Stepwise mutation of a nanobody against CopC

The target is copper resistance protein CopC from Alphaproteobacteria.

Target sequence: MNHFLKLLTLVSFGTAVFSQALAHSDIEMTIPDNEAILEEVPETITIHMISKVRLTKVEMQYEDHPIVKIDISEYKKFQKEFTLTIETMGAGIYGIFWRALGQDGHPMNGSFTFTVIE

Starting nanobody, numbered sequentially along the chain: QVQLVESGGGLVQPGGSLRLSCVASGFTVSEYTMNWFRQAPGKEREFVAGVVKKSGVTYYADSVKGRFTVSRDDAKNTVYLQMNSLKPEDTGVYYCKRWDILTRDSLWGQGTQVTVSS

Backbone model:
Amino acid sequence: MNHFLKLLTLVSFGTAVFSQALAHSDIEMTIPDNEAILEEVPETITIHMISKVRLTKVEMQYEDHPIVKIDISEYKKFQKEFTLTIETMGAGIYGIFWRALGQDGHPMNGSFTFTVIE
Amino acid sequence: QVQLVESGGGLVQPGGSLRLSCVASGFTVSEYTMNWFRQAPGKEREFVAGVVKKSGVTYYADSVKGRFTVSRDDAKNTVYLQMNSLKPEDTGVYYCKRWDILTRDSLWGQGTQVTVSS
């Protein structure tokens, strides 16, 4: 079964939509992985893009607390990899929301989440 | 029509136990991270416990670790909070919450009163 077919097979039992979302992702990987479950709050997050981009904004939300900006001031060039320091807030759900520009000026955005159980 | 309905609250002596239920209608609980919050008189709502979507991994506020257990029964579309070794400081209205951090869509139940008092 090919990669799309495996994903569609999984989706057909409960989530028939997600294969399209993966096809539109600009993210190659994140650390933590999207929806990861961690025992400690990480000091940093890493975003690895499929292509070179320039980050324009990164925000973090812990549970339903107010959104905070993550400092991206050291990343001013087009590049694929970004490692950012985050504030530790405790056990719960963390959402990371990013915006960027492609080299052709195309705006891009995305998000990922992780949950800390300690 | 989506809703959450809590039940199982009541008056209990210190050291006693209660089991709260949160019955969901209009959506499947296992597709969302589900939380319990509580609010004591004159205080803000505070996080108590959560169960992560899909995986069912649980996490807790420090004040309730070892005493409270959250669980999810997918067949009954219900989330439970087993509260043991109750203390007067556990007194408050307990709320069930569906929170989708990506869409920031909060759904709250009406709450159930828990009173721990001799």
């Amino acid at each position: 079964m090919n990669h799309f077919l495996k994903l569609l097979t999984l989706v057909s039992f409960g989530t028939a939509v997600f294969s399209q979302a993966l096809a539109h992702s600009d993210i190659e990987m994140t650390i933590p992985d999207n929806e990861a479950i961690l025992e400690e709050v990480p000091e940093t997050i890493t975003i690895h893009m499929i292509s070179k981009v320039r980050l324009t904004k990164v925000e973090m939300q812990y549970e339903d607390h107010p959104i905070v900006k993550i400092d991206i001031s050291e990343y001013k060039k087009f590049q694929k990899e970004f490692t950012l320091t985050i504030e530790t807030m405790g056990a719960g759900i963390y959402g990371i929301f990013w915006r960027a520009l492609g080299q052709d000026g195309h705006p891009m955005n995305g998000s990922f989440t992780f949950t800390v159980i300690e | 029509q989506v809703q959450l309905v809590e039940s199982g609250g009541g008056l209990v002596q210190p050291g006693g136990s209660l089991r709260l239920s949160c019955v969901a209608s209009g959506f499947t609980v296992s597709e969302y991270t589900m939380n319990w919050f509580r609010q004591a008189p004159g205080k803000e709502r505070e996080f108590v416990a959560g169960v992560v979507k899909k995986s069912g991994v649980t996490y807790y506020a420090d004040s309730v670790k070892g005493r409270f257990t959250v669980s999810r029964d997918d067949a009954k579309n219900t989330v439970y909070l087993q509260m043991n070794s109750l203390k007067p400081e556990d007194t408050g209205v307990y709320y069930c919450k569906r929170w989708d951090i990506l869409t920031r869509d909060s759904l709250w139940g009406q709450g159930t009163q828990v009173t721990v008092s001799s």

Every structure and binding outcome here comes from computation, and nothing was measured.

Step 1 is I101S. In the binder's CDR3, I101 rests on target strand residues Q61, I93, Y94, G95 and T113. Placed in the starting design, the mutation shifts predicted binding very unfavorably. The variant has no reliable pose, probably because a small, polar serine cannot cover this largely nonpolar patch.

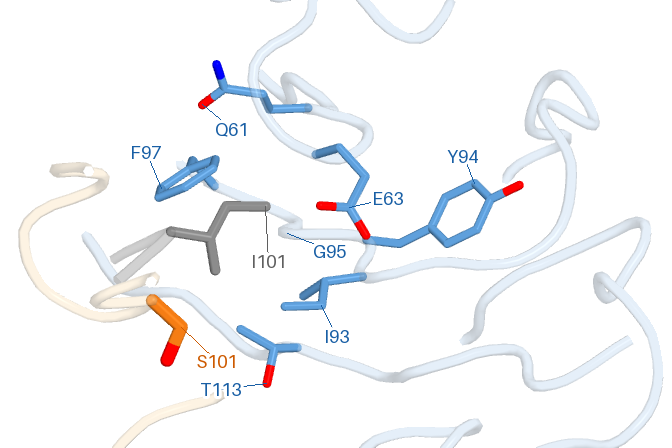
I101S overlaid on the earlier pose near target Q61, I93, Y94, G95 and T113, with the old side chain gray, the new one orange and target residues blue. Only one of the repeated predictions is pictured each time, with dashes for its possible hydrogen bonds; the text counts only contacts that most of the models share.

Step 2 is I101F, replacing the same isoleucine over target I93 and G95 with an aromatic ring. Predicted binding is far down against the running best, still the starting design. The pose is again uncertain. Phenylalanine is hydrophobic too, so the site seems to select for size and shape as well.

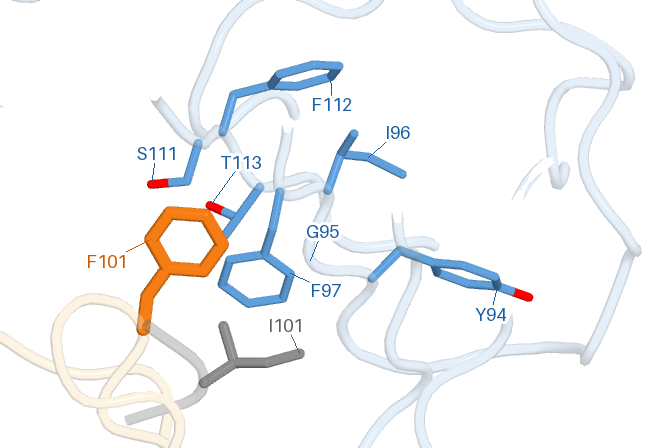
I101F with target Y94, G95, F97 and T113.

Step 3 is R104Y. This CDR3 arginine hydrogen-bonds to target Q61 and lies against I67 and F97. The variant is predicted to engage the target much less strongly than the running best, and it finds no dependable placement. A rigid ring may be unable to follow the path of arginine's long, flexible chain.

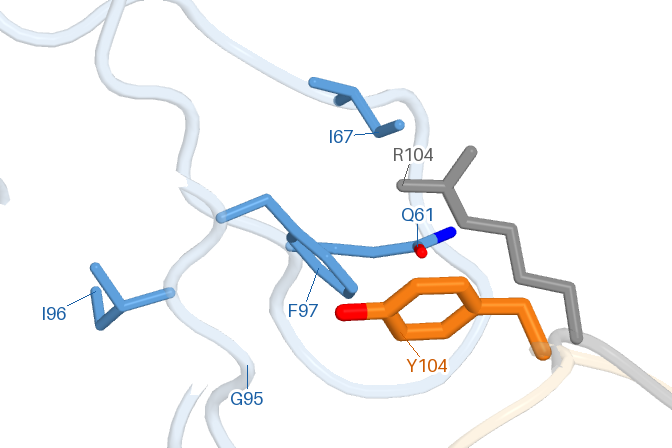
R104Y overlaid on the earlier pose near target Q61, I67 and F97.

Step 4 is Y59N, in CDR2, where the tyrosine covers target G92, T115 and I117. The mutation shifts predicted binding unfavorably, and no trustworthy pose emerges. Asparagine probably offers too little nonpolar surface to replace the ring.

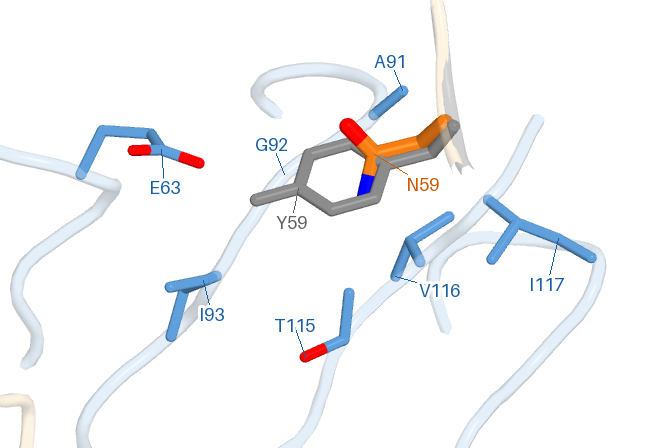
Y59N overlaid on the earlier pose near target G92, T115 and I117.

Step 5 is E31A/L102K. The binder's E31, in CDR1, makes no lasting contact, while L102 in CDR3 leans on target T113. Computed binding drops sharply, and the pose is unresolved. A charge in place of the contacting leucine is the likelier cause, but the two mutations are not separated.

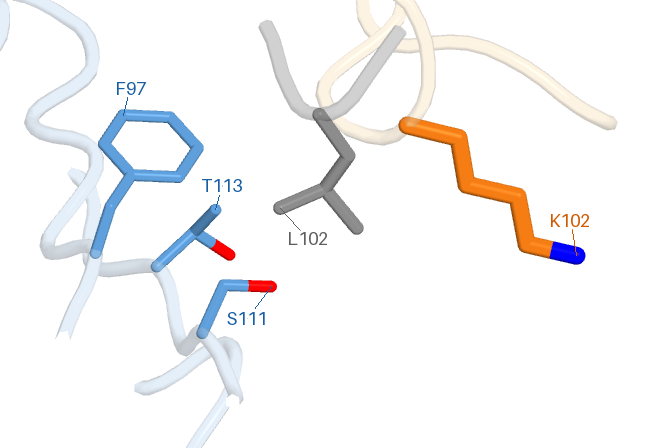
L102K with target F97, S111 and T113.

Step 6 is G56D/W99F. G56 in CDR2 has no steady partner, and W99 in CDR3 sits against target loop residues E63 and D64. The variant is predicted to engage the target more strongly and becomes the running best, carrying both mutations forward. F99 keeps the same partners, and D56 makes no steady contact. Elsewhere, binder R104 gains packing against target Q61, while binder Y59 loses target T115. The smaller ring may fit better beside the loop, though neither mutation can be credited alone.

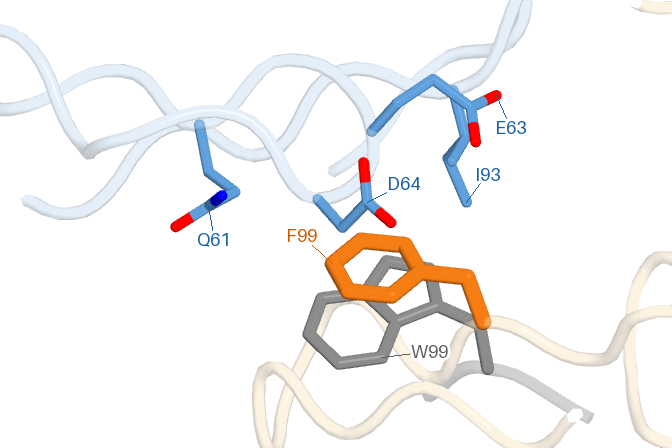
W99F with target Q61, E63, D64 and I93.

Step 7 is S55L/Y59P, both in CDR2. S55 only grazes target I37, and Y59 rests on target I117. In the running best, the pair shifts predicted binding very unfavorably and leaves the pose in doubt. Proline removes the ring and may distort the backbone, although the bulkier L55 could also contribute.

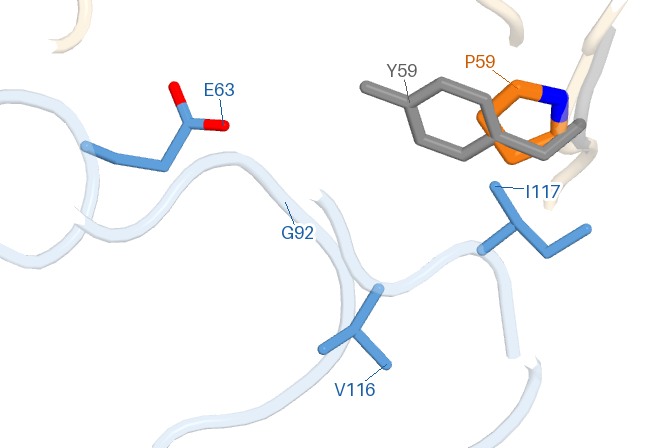
Y59P overlaid on the earlier pose near target G92, V116 and I117.

Step 8 is N35Q. This CDR1 asparagine just brushes target E63. Predicted binding is up by a large margin, and the variant becomes the running best. Q35 hydrogen-bonds to E63, probably because the extra methylene brings its amide within reach of the carboxylate. Binder T33 also settles against target I93. Binder R104 loses its hydrogen bond to target Q61, which suggests that bond is dispensable.

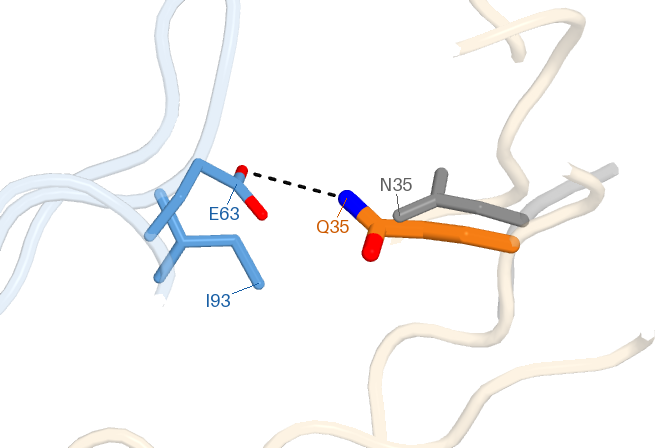
N35Q with target E63 and I93.

Step 9 is L102I, at the CDR3 leucine that touches target T113. The variant is expected to engage the target about as strongly as the running best, which keeps its leucine. I102 makes the same contact, so this position appears to accept either branching pattern.

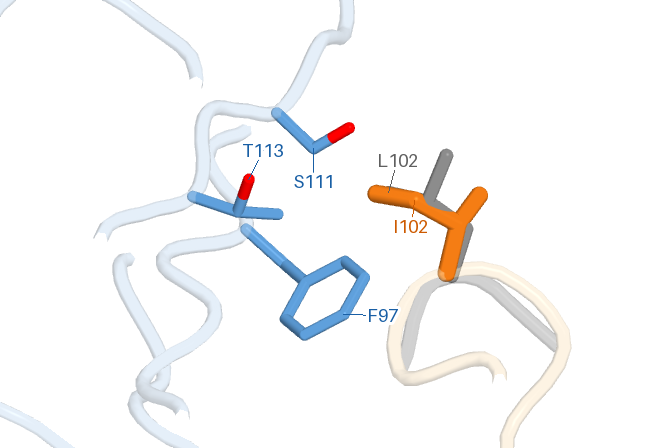
L102I with target F97, S111 and T113.

Step 10 is I101L/R104I. Binder I101 covers the target patch around I93 and G95, and binder R104 lies along target Q61 and F97. Together the mutations shift predicted binding very unfavorably, with no reliable pose. Leucine may fit the patch poorly, or isoleucine may be too short at 104, and this step cannot tell which.

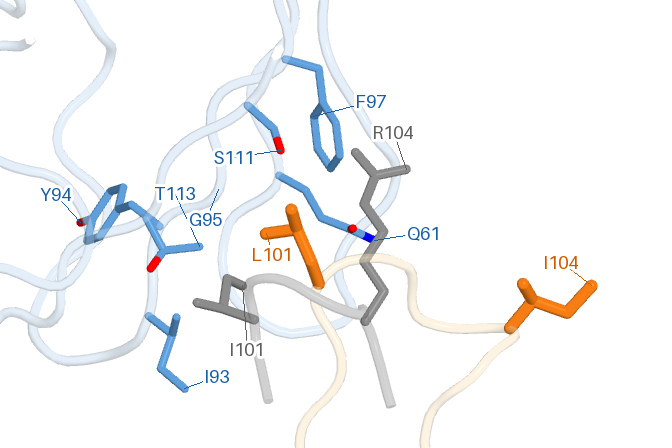
I101L/R104I with target Q61, I93, G95, F97 and T113.

Step 11 is F99W/I101P. Binder F99 contacts target Q61, E63 and D64, beside the strand patch held by I101. Modelled binding is far below the running best. W99 keeps those partners and adds target I93 and a hydrogen bond to the E63 backbone. P101 retains I93 and T113 but gives up Q61, Y94 and G95, and binder V52 slips off target T115. Since the starting design docks with tryptophan at 99, proline's poorer coverage is the likelier main cost.

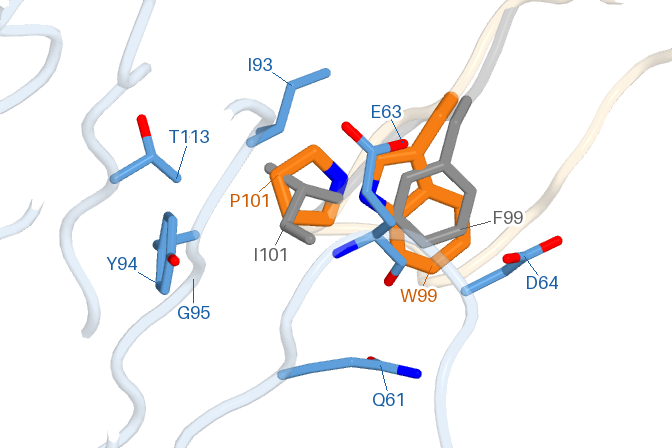
F99W/I101P with target Q61, E63, D64, I93, G95 and T113.

Step 12 is K97Y/F99N, both in CDR3. K97 forms a salt bridge with target D64, and F99 lies against Q61, E63 and D64. The variant is predicted to engage the target much less strongly. Y97 hardly reaches D64, while N99 hydrogen-bonds to E63 and touches I93. Binder R104 regains its bond to target Q61, but binder I101 loses target T113. The new hydrogen bonds apparently cannot repay the combined loss of a charge pair and an aromatic ring.

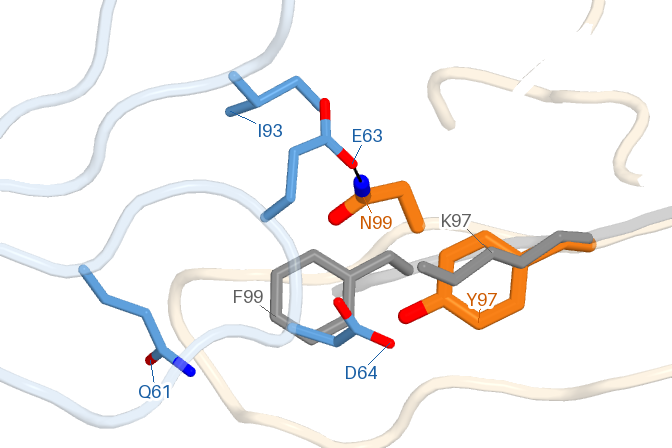
K97Y/F99N with target Q61, E63, D64 and I93.

Step 13 is Y59G, removing the CDR2 side chain that now rests on target T115 and I117. The mutation shifts predicted binding very unfavorably. G59 makes no lasting contact, and binder R104 recovers its hydrogen bond to target Q61 without rescuing the design. As in step 4, the ring's coverage seems to be what is missed.

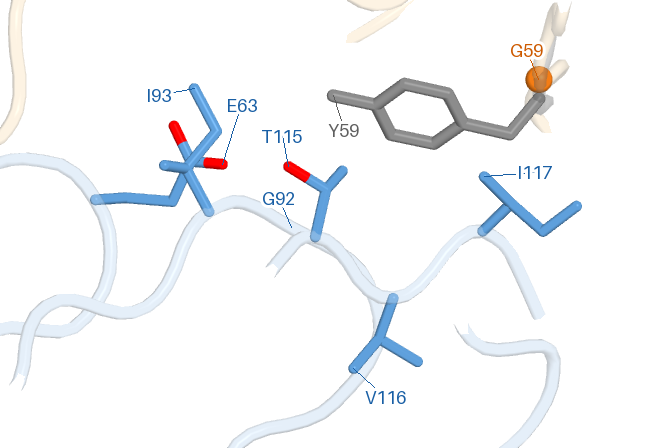
Y59G with target G92, T115 and I117.

Step 14 is V52A/R104Y. V52 in CDR2 touches target I37 and T115, and R104 in CDR3 touches target Q61 and F97. Predicted binding is far down, and the pose cannot be trusted. R104Y was very costly alone in step 3, so it may explain this result, leaving the effect of trimming V52 unknown.

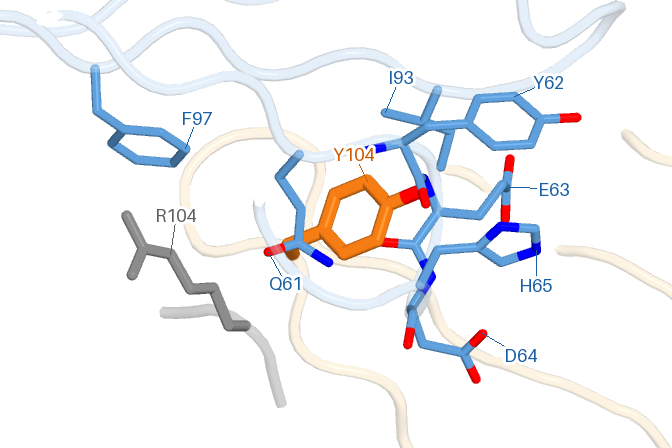
R104Y overlaid on the earlier pose near target Q61, I93 and F97.

Step 15 is I101R/L102Q. These neighboring CDR3 residues cover the target's strands from I93 across to T113. The variant is expected to engage the target far less strongly than the running best, and it has no dependable pose. Burying a charge and an amide where aliphatic side chains sat is probably costly, though their shares are unknown.

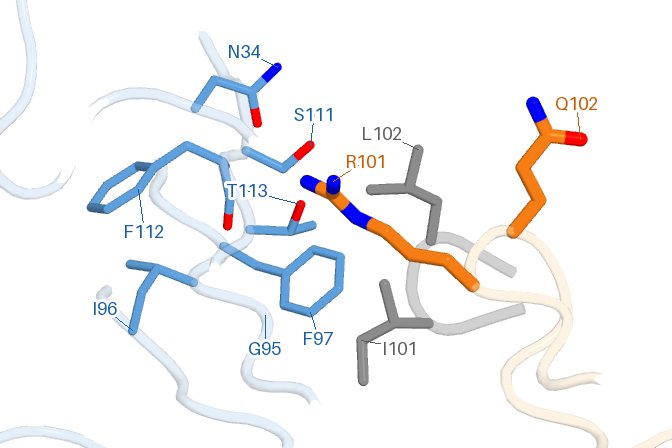
I101R/L102Q with target G95, F97, S111 and T113.

Step 16 is K54R/Y59E, both in CDR2. K54 forms a salt bridge with target E35, and Y59 lies on target T115 and I117. The pair shifts computed binding very unfavorably. R54 scarcely reaches E35, and E59 ends up near the like-charged target E63. Binder V52 and K53 move onto target I93, giving up their packing on I37 and E35 respectively, while binder T33 leaves I93. The binder appears to have slid, plausibly because it lost the ring and gained a repulsive charge, although K54R may share the blame.

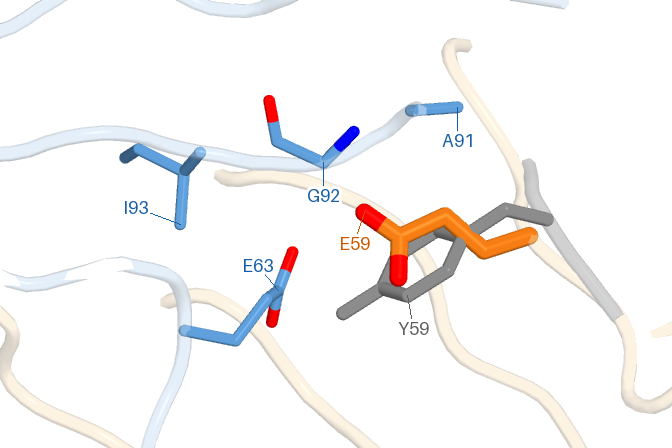
Y59E with target E63, G92 and I93, the old binder overlaid on the new pose.

The best design overall comes from step 8 and carries N35Q/G56D/W99F. It has a confidently modelled interface and is predicted to bind far better than the start.

Final sequence: QVQLVESGGGLVQPGGSLRLSCVASGFTVSEYTMQWFRQAPGKEREFVAGVVKKSDVTYYADSVKGRFTVSRDDAKNTVYLQMNSLKPEDTGVYYCKRFDILTRDSLWGQGTQVTVSS

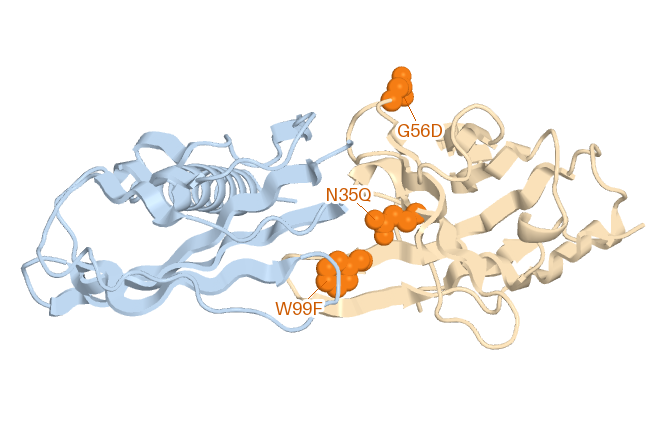
The final complex, with the target pale blue, the binder pale orange and the side chains that differ from the start as orange spheres.

The predictions favor a binder that covers CopC's strands with well-fitted nonpolar side chains. Isoleucine at binder position 101 suits the patch around target I93 and G95, and every variant replacing it fares far worse. Tyrosine at 59 covers target T115 and I117, supported by binder V52 and V57 on target I37. Position 102 accepts leucine or isoleucine against target T113, and the long arginine at 104 suits target Q61 and F97, even without its hydrogen bond.

Around that core, the predictions favor complementary partners for the target's acidic loops. Glutamine at binder position 35 reaches target E63 and gives the only gain traced to a single mutation. Binder K97 pairs with target D64, K53 and K54 with E35, and K65 with E118. An aromatic ring at 99 lies against target E63 and D64, with phenylalanine favored in the company of D56. The predictions argue against small, polar or oversized residues at 101, losing the ring at 59, tyrosine at 104, and probably acidic side chains near target E63. Added hydrogen bonds do not appear to make up for lost packing.